Interviewer: The target is a LytTR family transcriptional regulator from Holdemania massiliensis. The surface to cover is a greasy patch of strands edged by charged and polar residues, together with a helix near the end of the chain. An 89-residue minibinder sits there. These are the starting sequences.
Target: MNMKVEIQIDETCTECKIILVARQLTDEIQMLIQSLSEGPAVYLPGFQNEELILLHPRDILRIYAEEKKTIAETEKGRCIIRLTLQEVQTRLISGSFVRISHSEMINLDKVKHFDLSYSGTIGVTMVNGERTFISRRYVSKIKQTCGI
Starting binder: QSFTITFRLISSSGSSSSFTLTLDDTTTYEQLYQQLKSSVRAVIKEFKENGDEDAEEFEEYGDDEVELLAEIMFRIAVRRIARQLAANQ

Backbone model:
């Protein structure tokens, strides 16, 4: 697909937008829309037993801080990410991850169900059975990270 | 075009309740958010009425808790709609 890119900088803009101009809605345009909606695929470098593993965000369930390390929990085990949780969040800004506390992000595409088991606390069970809880202090941050 | 989205909630007694929303291209984000809040409140009411556990436990799920849960569900719903639009070509 040959595509021309035009960039318009306008000091009065309050939001950034992308405009697709096409004769018709082709398969290639639909794939581009999906990519823009999910954000670019940003592989994260994970370390498991000192071995480098490139992690696709779709394969990660949770990312959390533990003992000054950033841990990615995947379906194949845990990996150490040599970035802070904030740096990881910046790389995943348009993805499926949401920060649910100062120390944890979860992948919304991997949520199985919600738990109302703990008096006023909202529990989340991931598709692999792991459970976590949403911090009330992060309500405004959750609303702020809704990119669509 | 219409989309369906199902959410499942579980209580401490192991009781489970699900609800399904049917959305189309006329559904606004505000309508979706209000439907999610209403559905969450209905499930909480259902859990209270079933009497499987202390009904006073569910009094701790007030408006703030409902809004938090609806916001998370809203984000999940928006992502699923976007994926379905891309897949439908």
């Amino acid at each position: 697909m040959n595509m021309k890119v035009e960039i318009q900088i306008d000091e009065t803009c309050t939001e950034c937008k992308i405009i697709l101009v096409a004769r018709q809605l082709t398969d290639e345009i639909q794939m581009l829309i999906q990519s823009l909606s999910e954000g670019p695929a940003v592989y994260l470098p994970g370390f498991q037993n000192e071995e480098l593993i490139l992690l696709h965000p779709r394969d990660i369930l949770r990312i959390y801080a533990e003992e000054k390390k950033t841990i990615a929990e995947t379906e194949k085990g845990r990996c150490i990410i040599r970035l802070t949780l904030q740096e990881v969040q910046t790389r995943l800004i348009s993805g499926s991850f949401v920060r649910i506390s100062h120390s944890e992000m979860i992948n919304l595409d991997k949520v199985k169900h919600f738990d109302l088991s703990y008096s006023g606390t909202i529990g989340v069970t991931m598709v692999n059975g792991e459970r976590t809880f949403i911090s009330r202090r992060y309500v405004s941050k959750i609303k702020q990270t809704c990119g669509i | 075009q219409s989309f369906t989205i199902t959410f499942r909630l579980i209580s401490s007694s192991g009781s489970s309740s699900s609800f399904t929303l049917t959305l189309d291209d006329t559904t606004t984000y505000e309508q979706l958010y209000q439907q999610l809040k209403s559905s969450v409140r209905a499930v909480i009411k259902e859990f209270k009425e079933n009497g499987d556990e202390d009904a006073e436990e569910f009094e701790e799920y007030g408006d703030d808790e409902v809004e938090l849960l609806a916001e998370i569900m809203f984000r999940i719903a928006v992502r699923r709609i976007a994926r379905q639009l891309a897949a439908n070509q």
How does the binder meet that surface, and how firm is the evidence?

Designer: The binder's first strand, around Arg8 to Ile10, pairs with target residues Phe114 to Leu116. Its long third helix, from about Asp64 onward, crosses the target's Phe114, Leu108 and Ile134 and reaches the target helix bearing Arg136 and Lys143. Every structure and every verdict here is computed; nobody has measured binding.

Interviewer: I wonder if you could help me understand the effect of Glu65 to Leu with Arg75 to Lys on how well the binder recognises the target.

Designer: Predicted recognition suffers badly, and the incumbent stays. Both residues sit on the third helix. In the incumbent, Glu65 lies against target Gly120 and forms a salt bridge with target Arg136. Arg75 covers target Leu108 and Cys146, and its side chain hydrogen-bonds to the backbone of Thr145. The variant has no reliable modelled pose, so its new contacts can't be read. Leucine's lack of charge opposite Arg136 may contribute, but the two substitutions aren't separated.

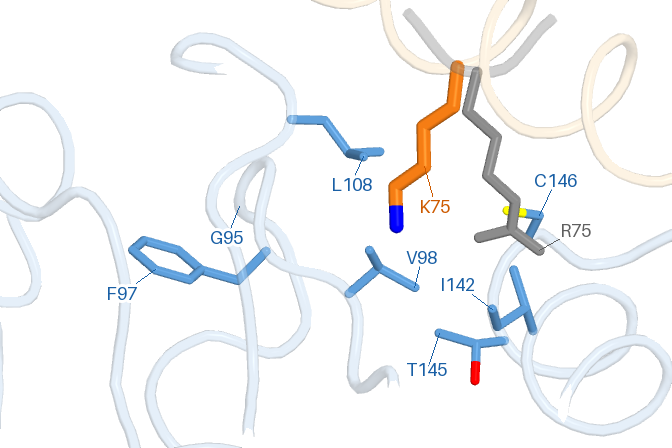
Arg75 to Lys, with the old side chain gray, the new one orange, and target residues including Leu108, Thr145 and Cys146 blue. These views use one predicted model apiece and draw its polar contacts as dashes; the text goes by what most predictions agree on, which may be fewer bonds.

Interviewer: Should I expect Phe47 to Ile plus Phe74 to Leu to leave binding to the target intact, or change it?

Designer: Change it, for the worse, by prediction; the incumbent is kept. Phe47, on the first helix, covers target Leu116, whereas Ile47 only grazes it, perhaps because it is smaller and not aromatic. Position 74, on the third helix, has no steady target contact before or after. Binder Tyr61 gains a hydrogen bond to the backbone of target Tyr118, but Glu60 and Glu65 lose their contacts with Ser119 and Gly120.

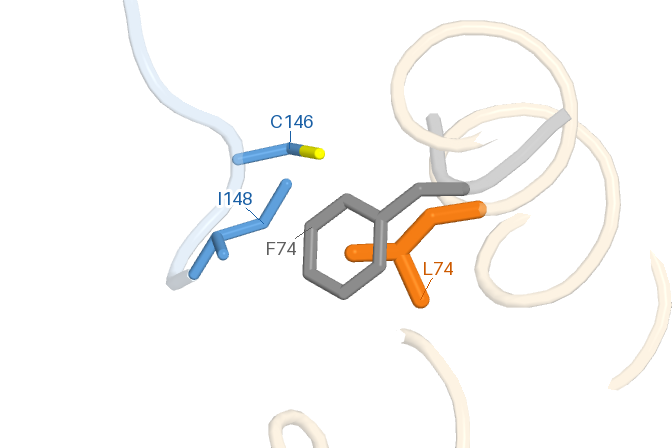
Phe74 to Leu, shown near target Cys146 and Ile148.

Interviewer: On the first strand, state whether Leu9 to Met with Ile10 to Thr is favourable or unfavourable for binding.

Designer: Unfavourable, in the model's judgement, so the incumbent remains. The contacts don't explain why. Met9 still covers target Leu116, and Thr10 keeps its place on target His113 and its backbone pairing with Phe114 and Leu116. Thr10 even adds a hydrogen bond to target Asp115, and binder Ile44 newly touches Leu116.

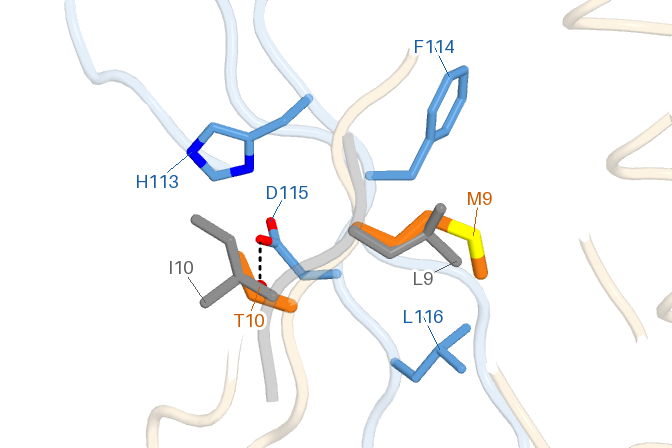
Leu9 to Met and Ile10 to Thr, beside target His113, Phe114, Asp115 and Leu116.

Interviewer: Would the variant with Arg83 to Tyr, Ala86 to Tyr and Asn88 to Ser be preferred over the incumbent for engaging the target?

Designer: No, the incumbent is predicted to bind better, and it stays. All three positions lie towards the end of the third helix. Arg83 forms a salt bridge with target Asp109; Tyr83 scarcely meets that residue. Positions 86 and 88 have no steady target contact either way, and Glu65 loses touch with Gly120. The likeliest reason is that tyrosine lacks the positive charge to answer Asp109.

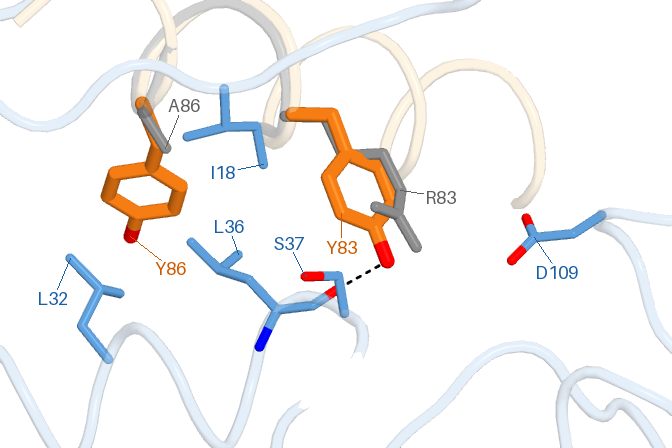
Arg83 to Tyr and Ala86 to Tyr, with the old binder laid onto the new pose, near target residues including Leu32, Leu36 and Asp109.

Interviewer: I wonder about Ile72 to Met, Arg75 to Asn and Gln89 to Asn together. What do they do to recognition of the target?

Designer: It is predicted to suffer badly, and the incumbent holds. Met72 keeps target Phe114 and Ile134 and adds Leu108. Asn75 keeps Leu108 but loses Cys146 and the hydrogen bond to the backbone of Thr145. Residue 89, at the tail, has no steady contact before or after. Binder Asp64 gains a salt bridge with target Lys143, while Tyr61 leaves Thr121. Asparagine is shorter and uncharged, which may be why it replaces arginine poorly.

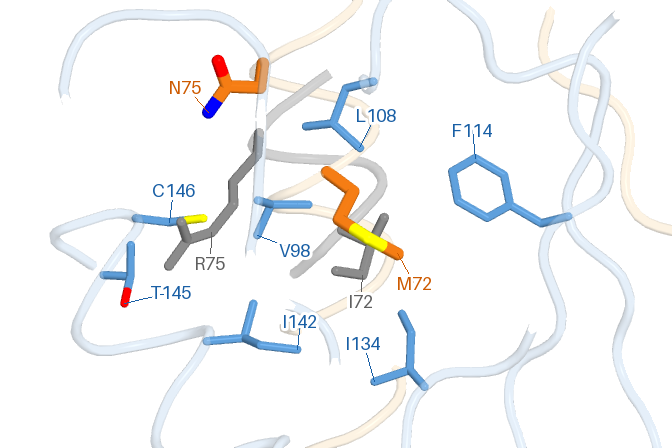
Ile72 to Met and Arg75 to Asn, near target residues including Leu108, Phe114, Ile134 and Cys146.

Interviewer: Should I expect Glu60 to Lys and Arg75 to Ile to leave binding intact, or change it?

Designer: Change it, for the worse, the predictions say, and the incumbent is retained. The whole pose shifts, so no single contact tells the story. Glu60, in a loop, rests on target Ser119; Lys60 only skims it. Ile75 gives up Leu108 and the Thr145 hydrogen bond, settling on Ile142, Cys146 and Ile148. Binder Tyr61 loses its contact with Gly120 and its hydrogen bond to Thr121's backbone, despite new contacts from Ile10, Ser12 and Asp54. One inference is that greasy contact alone doesn't make up for arginine's polar reach.

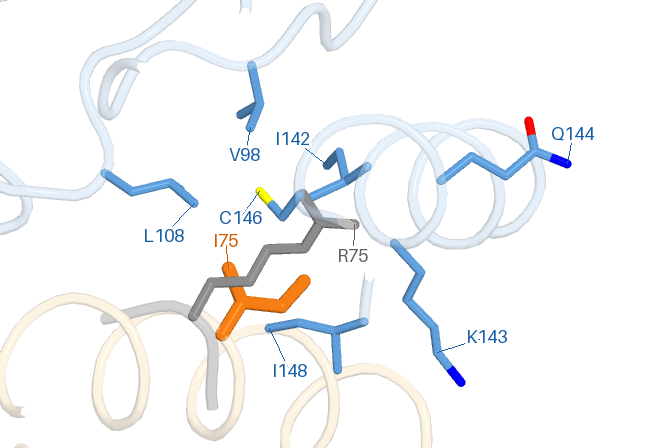
Arg75 to Ile, near target residues including Leu108, Ile142, Cys146 and Ile148.

Interviewer: State whether Glu71 to Leu with Ile72 to Leu, neighbours on the third helix, is favourable or unfavourable.

Designer: Favourable, by prediction: this variant becomes the incumbent. Glu71 touches only target Lys143, while Leu71 covers Lys143, Cys146 and Ile148. Leu72 keeps Phe114 and exchanges Ile134 for Val98. Asp64 now forms a salt bridge with Lys143 and Leu68 touches it too, though Glu65 loses Gly120. An uncharged, greasy residue at 71 plausibly suits Cys146 and Ile148 better, but the pair was changed together.

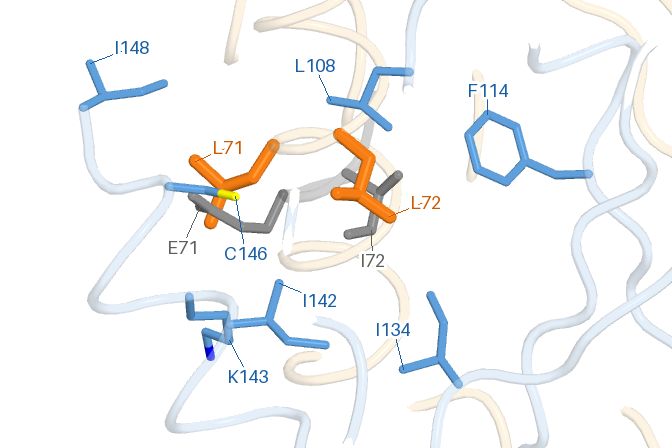
Glu71 to Leu and Ile72 to Leu, near target residues including Phe114, Lys143, Cys146 and Ile148.

Interviewer: Would the variant with Glu59 to Gln and Gly62 to Asn be preferred over this incumbent?

Designer: No; neither is predicted to bind better, and the incumbent is unchanged. Both positions are in the loop before the third helix, and neither has a steady target contact before or after. That fits a near-zero effect.

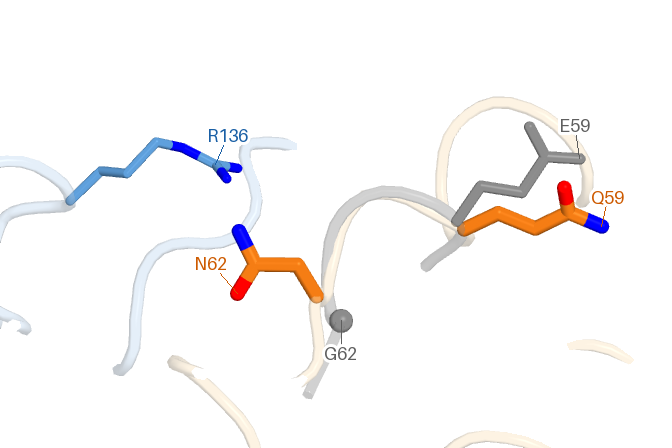
Glu59 to Gln and Gly62 to Asn, with the old binder laid onto the new pose, near target Arg136.

Interviewer: I wonder how Leu9 to Ile, Ile44 to Phe and Glu65 to Leu, taken together, affect recognition.

Designer: Predicted recognition suffers badly; the incumbent stays. Ile9 keeps target Leu116, but Phe44, on the first helix, loses it. Leu65 touches Gly120 and Ile122 without the salt bridge to Arg136. The pose also shifts: binder Tyr61 leaves Leu116 and Thr121 for Arg136. The missing negative charge at 65 is a reasonable suspect, not a proven one.

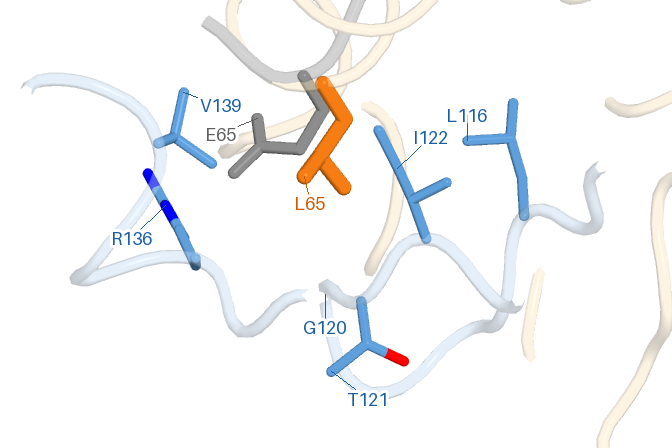
Glu65 to Leu, near target residues including Gly120, Ile122 and Arg136.

Interviewer: Should I expect Arg8 to Trp, Glu65 to Ile and Leu72 to Phe to leave binding intact, or change it?

Designer: Change it, much for the worse, according to the predictions, so the incumbent survives. Phe72 actually spreads over more of the target: Val98, Leu108, Phe114, Ile134 and Ile142. Elsewhere, Trp8 keeps its backbone hydrogen bond with Phe114 but loses His113, and Ile65 keeps Ile122 but not the salt bridge with Arg136. Binder Tyr33 and Tyr61 also lose contacts. Again, an uncharged residue facing Arg136 may be part of the cost.

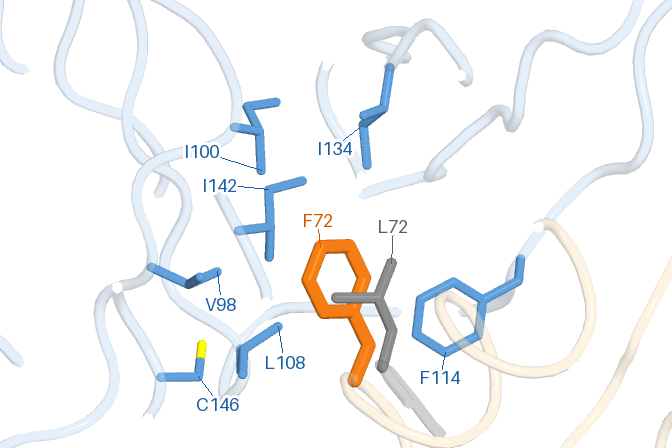
Leu72 to Phe, near target residues including Val98, Leu108, Phe114 and Ile134.

Interviewer: Three more on the third helix: Met73 to Glu, Arg75 to Asp and Arg79 to Thr. Favourable or unfavourable?

Designer: Strongly unfavourable, as modelled, and the incumbent stands. In it, Met73 covers target Phe114, Arg75 covers Leu108 and Cys146, and Arg79 touches Ser96 and forms a salt bridge with Asp109. The variant gives no trustworthy pose. The substitutions remove two positive charges near Asp109 and put an acid where Met73 meets an aromatic ring, a plausible but unseparated cause.

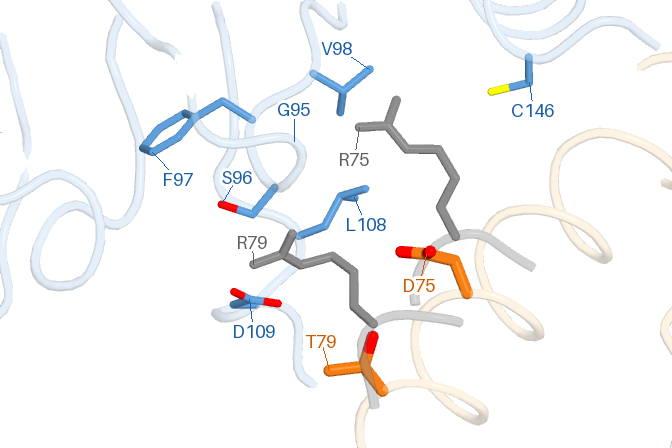
Arg75 to Asp and Arg79 to Thr, near target residues including Ser96, Leu108, Asp109 and Cys146.

Interviewer: Would the variant with Phe47 to Tyr and Glu67 to Tyr be preferred for engaging the target?

Designer: No, the incumbent is predicted to bind far better and is kept. Its Phe47 covers target Leu116, and its Glu67, on the third helix, forms a salt bridge with target Lys143. The variant's pose is too uncertain to interpret. Tyrosine has no negative charge for Lys143, which may matter, though Phe47 changed as well.

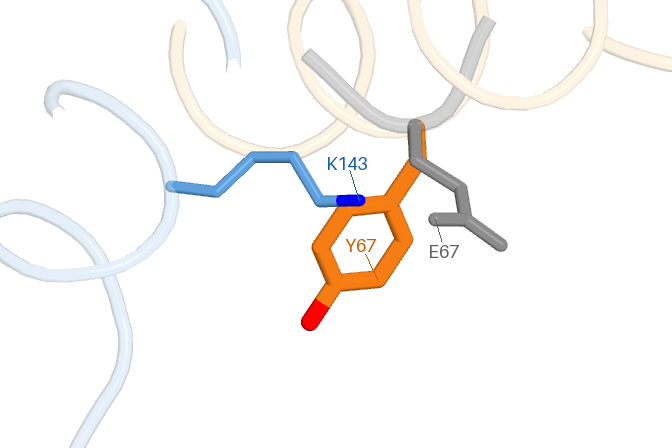
Glu67 to Tyr, beside target Lys143.

Interviewer: I wonder what Leu9 to Ile, Ile10 to Val and Tyr61 to Glu do together to recognition of the target.

Designer: Predicted recognition improves, and this variant is the new incumbent. Ile9 stays on target Leu116. Val10 keeps His113 and the backbone pairing with Phe114 and Leu116, and adds Asp115. Tyr61, in the loop, had touched Leu116, Gly120 and Thr121 and hydrogen-bonded to the backbones of Ser117 and Thr121; Glu61 has no steady target contact. Binder Asp54 instead meets Ser117 and Tyr118, with a hydrogen bond to Tyr118's backbone, while Leu68 loses Ile122. The contacts don't show which substitution helps.

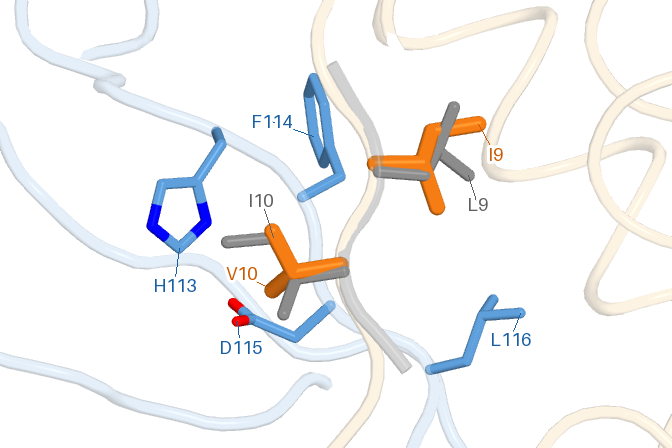
Leu9 to Ile and Ile10 to Val, beside target His113, Phe114, Asp115 and Leu116.

Interviewer: Should I expect Val10 to Ile with Gly62 to Asn to leave binding intact, or change it?

Designer: Leave it intact, by prediction; the incumbent carries on. Ile10 repeats Val10's contacts with target His113 and Asp115 and its backbone pairing. Position 62 still has no steady contact. Arg8 is no longer close to the like-charged Lys112, with no visible benefit. Valine and isoleucine are similarly greasy, which fits the result.

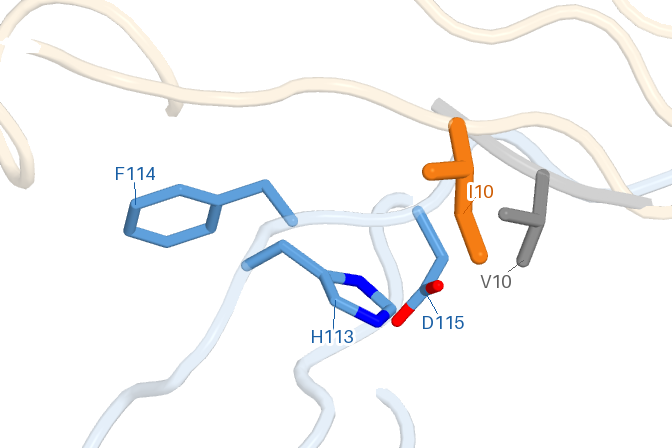
Val10 to Ile, beside target His113, Phe114 and Asp115.

Interviewer: State whether Arg8 to Thr, Val10 to Ile and Met73 to Thr is favourable or unfavourable.

Designer: Unfavourable, on the computed ranking, so the incumbent stays. Thr8 still touches target His113 but loses the backbone hydrogen bond with Phe114. Ile10 keeps Val10's contacts. Thr73 has only a faint touch on Phe114, perhaps because it is smaller and more polar than methionine. Arg75 also loses a hydrogen bond to Phe97's backbone, although Glu67 gains contact with Lys143.

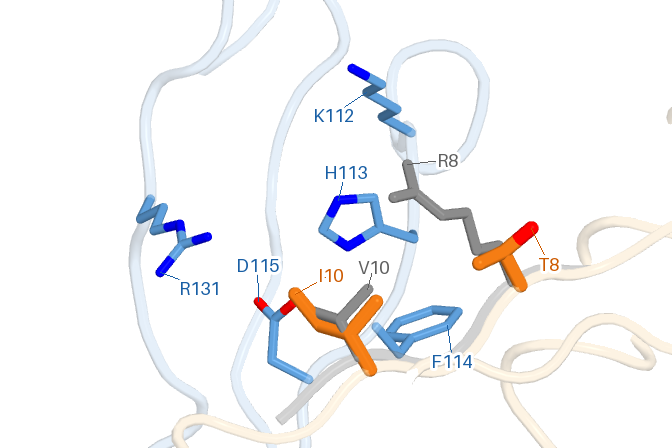
Arg8 to Thr and Val10 to Ile, near target residues including Lys112, His113, Phe114 and Asp115.

Interviewer: Would the variant with Ser12 to Pro and Glu65 to Leu be preferred over the incumbent?

Designer: No, the incumbent is predicted to bind far better. Ser12, just after the first strand, pairs backbone to backbone with target Leu116, and Glu65 touches Ile122 and holds its salt bridge with Arg136. The variant has no dependable pose. Proline's backbone is less able to hydrogen-bond, and leucine has no charge for Arg136; either could contribute.

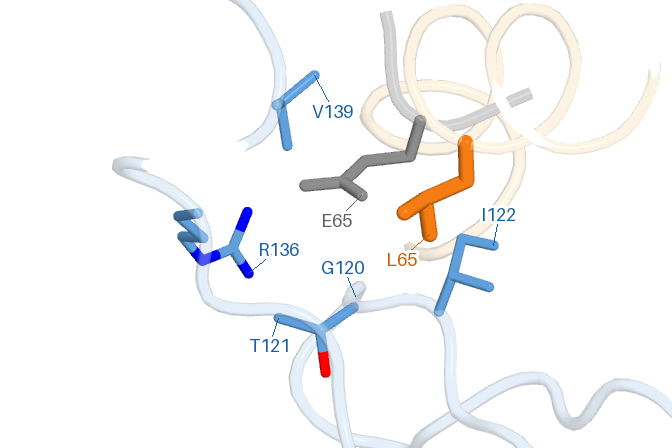
Glu65 to Leu, with the variant laid onto the earlier design's pose, near target residues including Gly120, Ile122 and Arg136.

Interviewer: So which design finishes as the overall best?

Designer: The variant with Ile9, Val10 and Glu61, which also carries Leu71 and Leu72. It is predicted to be far better than the start, with a confidently modelled interface.
Final binder: QSFTITFRIVSSSGSSSSFTLTLDDTTTYEQLYQQLKSSVRAVIKEFKENGDEDAEEFEEEGDDEVELLALLMFRIAVRRIARQLAANQ

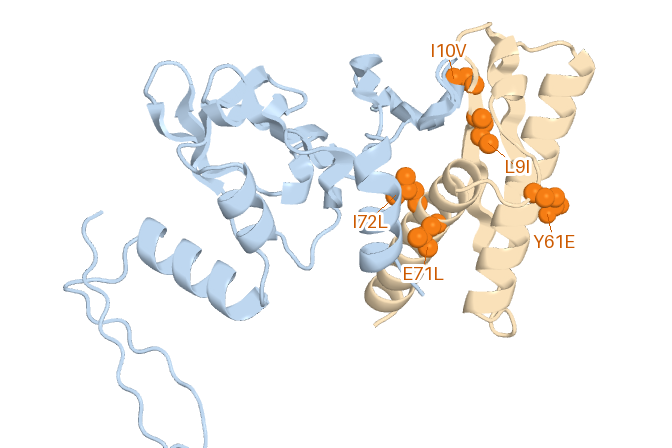
The whole final complex, with the target pale blue, the binder pale orange, and the side chains that differ from the start as orange spheres.

Interviewer: What, then, does this target want from a binder?

Designer: The predictions favor a greasy centre framed by well-placed charges. On the first strand, keep backbone pairing with target Phe114 and Leu116. Leucine or isoleucine serves at 9, and valine or isoleucine at 10; the variant with Met9 and Thr10 does worse. Keep Phe47 over Leu116, since both replacements, Ile and Tyr, come with losses.

On the third helix, Leu71, Leu72 and Met73 suit the target's Phe114 and the Cys146 region. Extra contact at 72 isn't enough by itself: the Met and Phe variants reach further yet rank far worse, in company with other substitutions.

Around that centre, keep Glu65 for Arg136, Glu67 for Lys143, and Arg79 and Arg83 for Asp109. Uncharged replacements at 65 fare far worse every time, always alongside other changes. Keep Arg75 too: Lys, Asn, Ile and Asp all appear in losing variants. Avoid proline at 12 and acid at 73, with the same caution about combined edits. The loop at 59 and 62 looks tolerant, so it offers freedom but little predicted gain.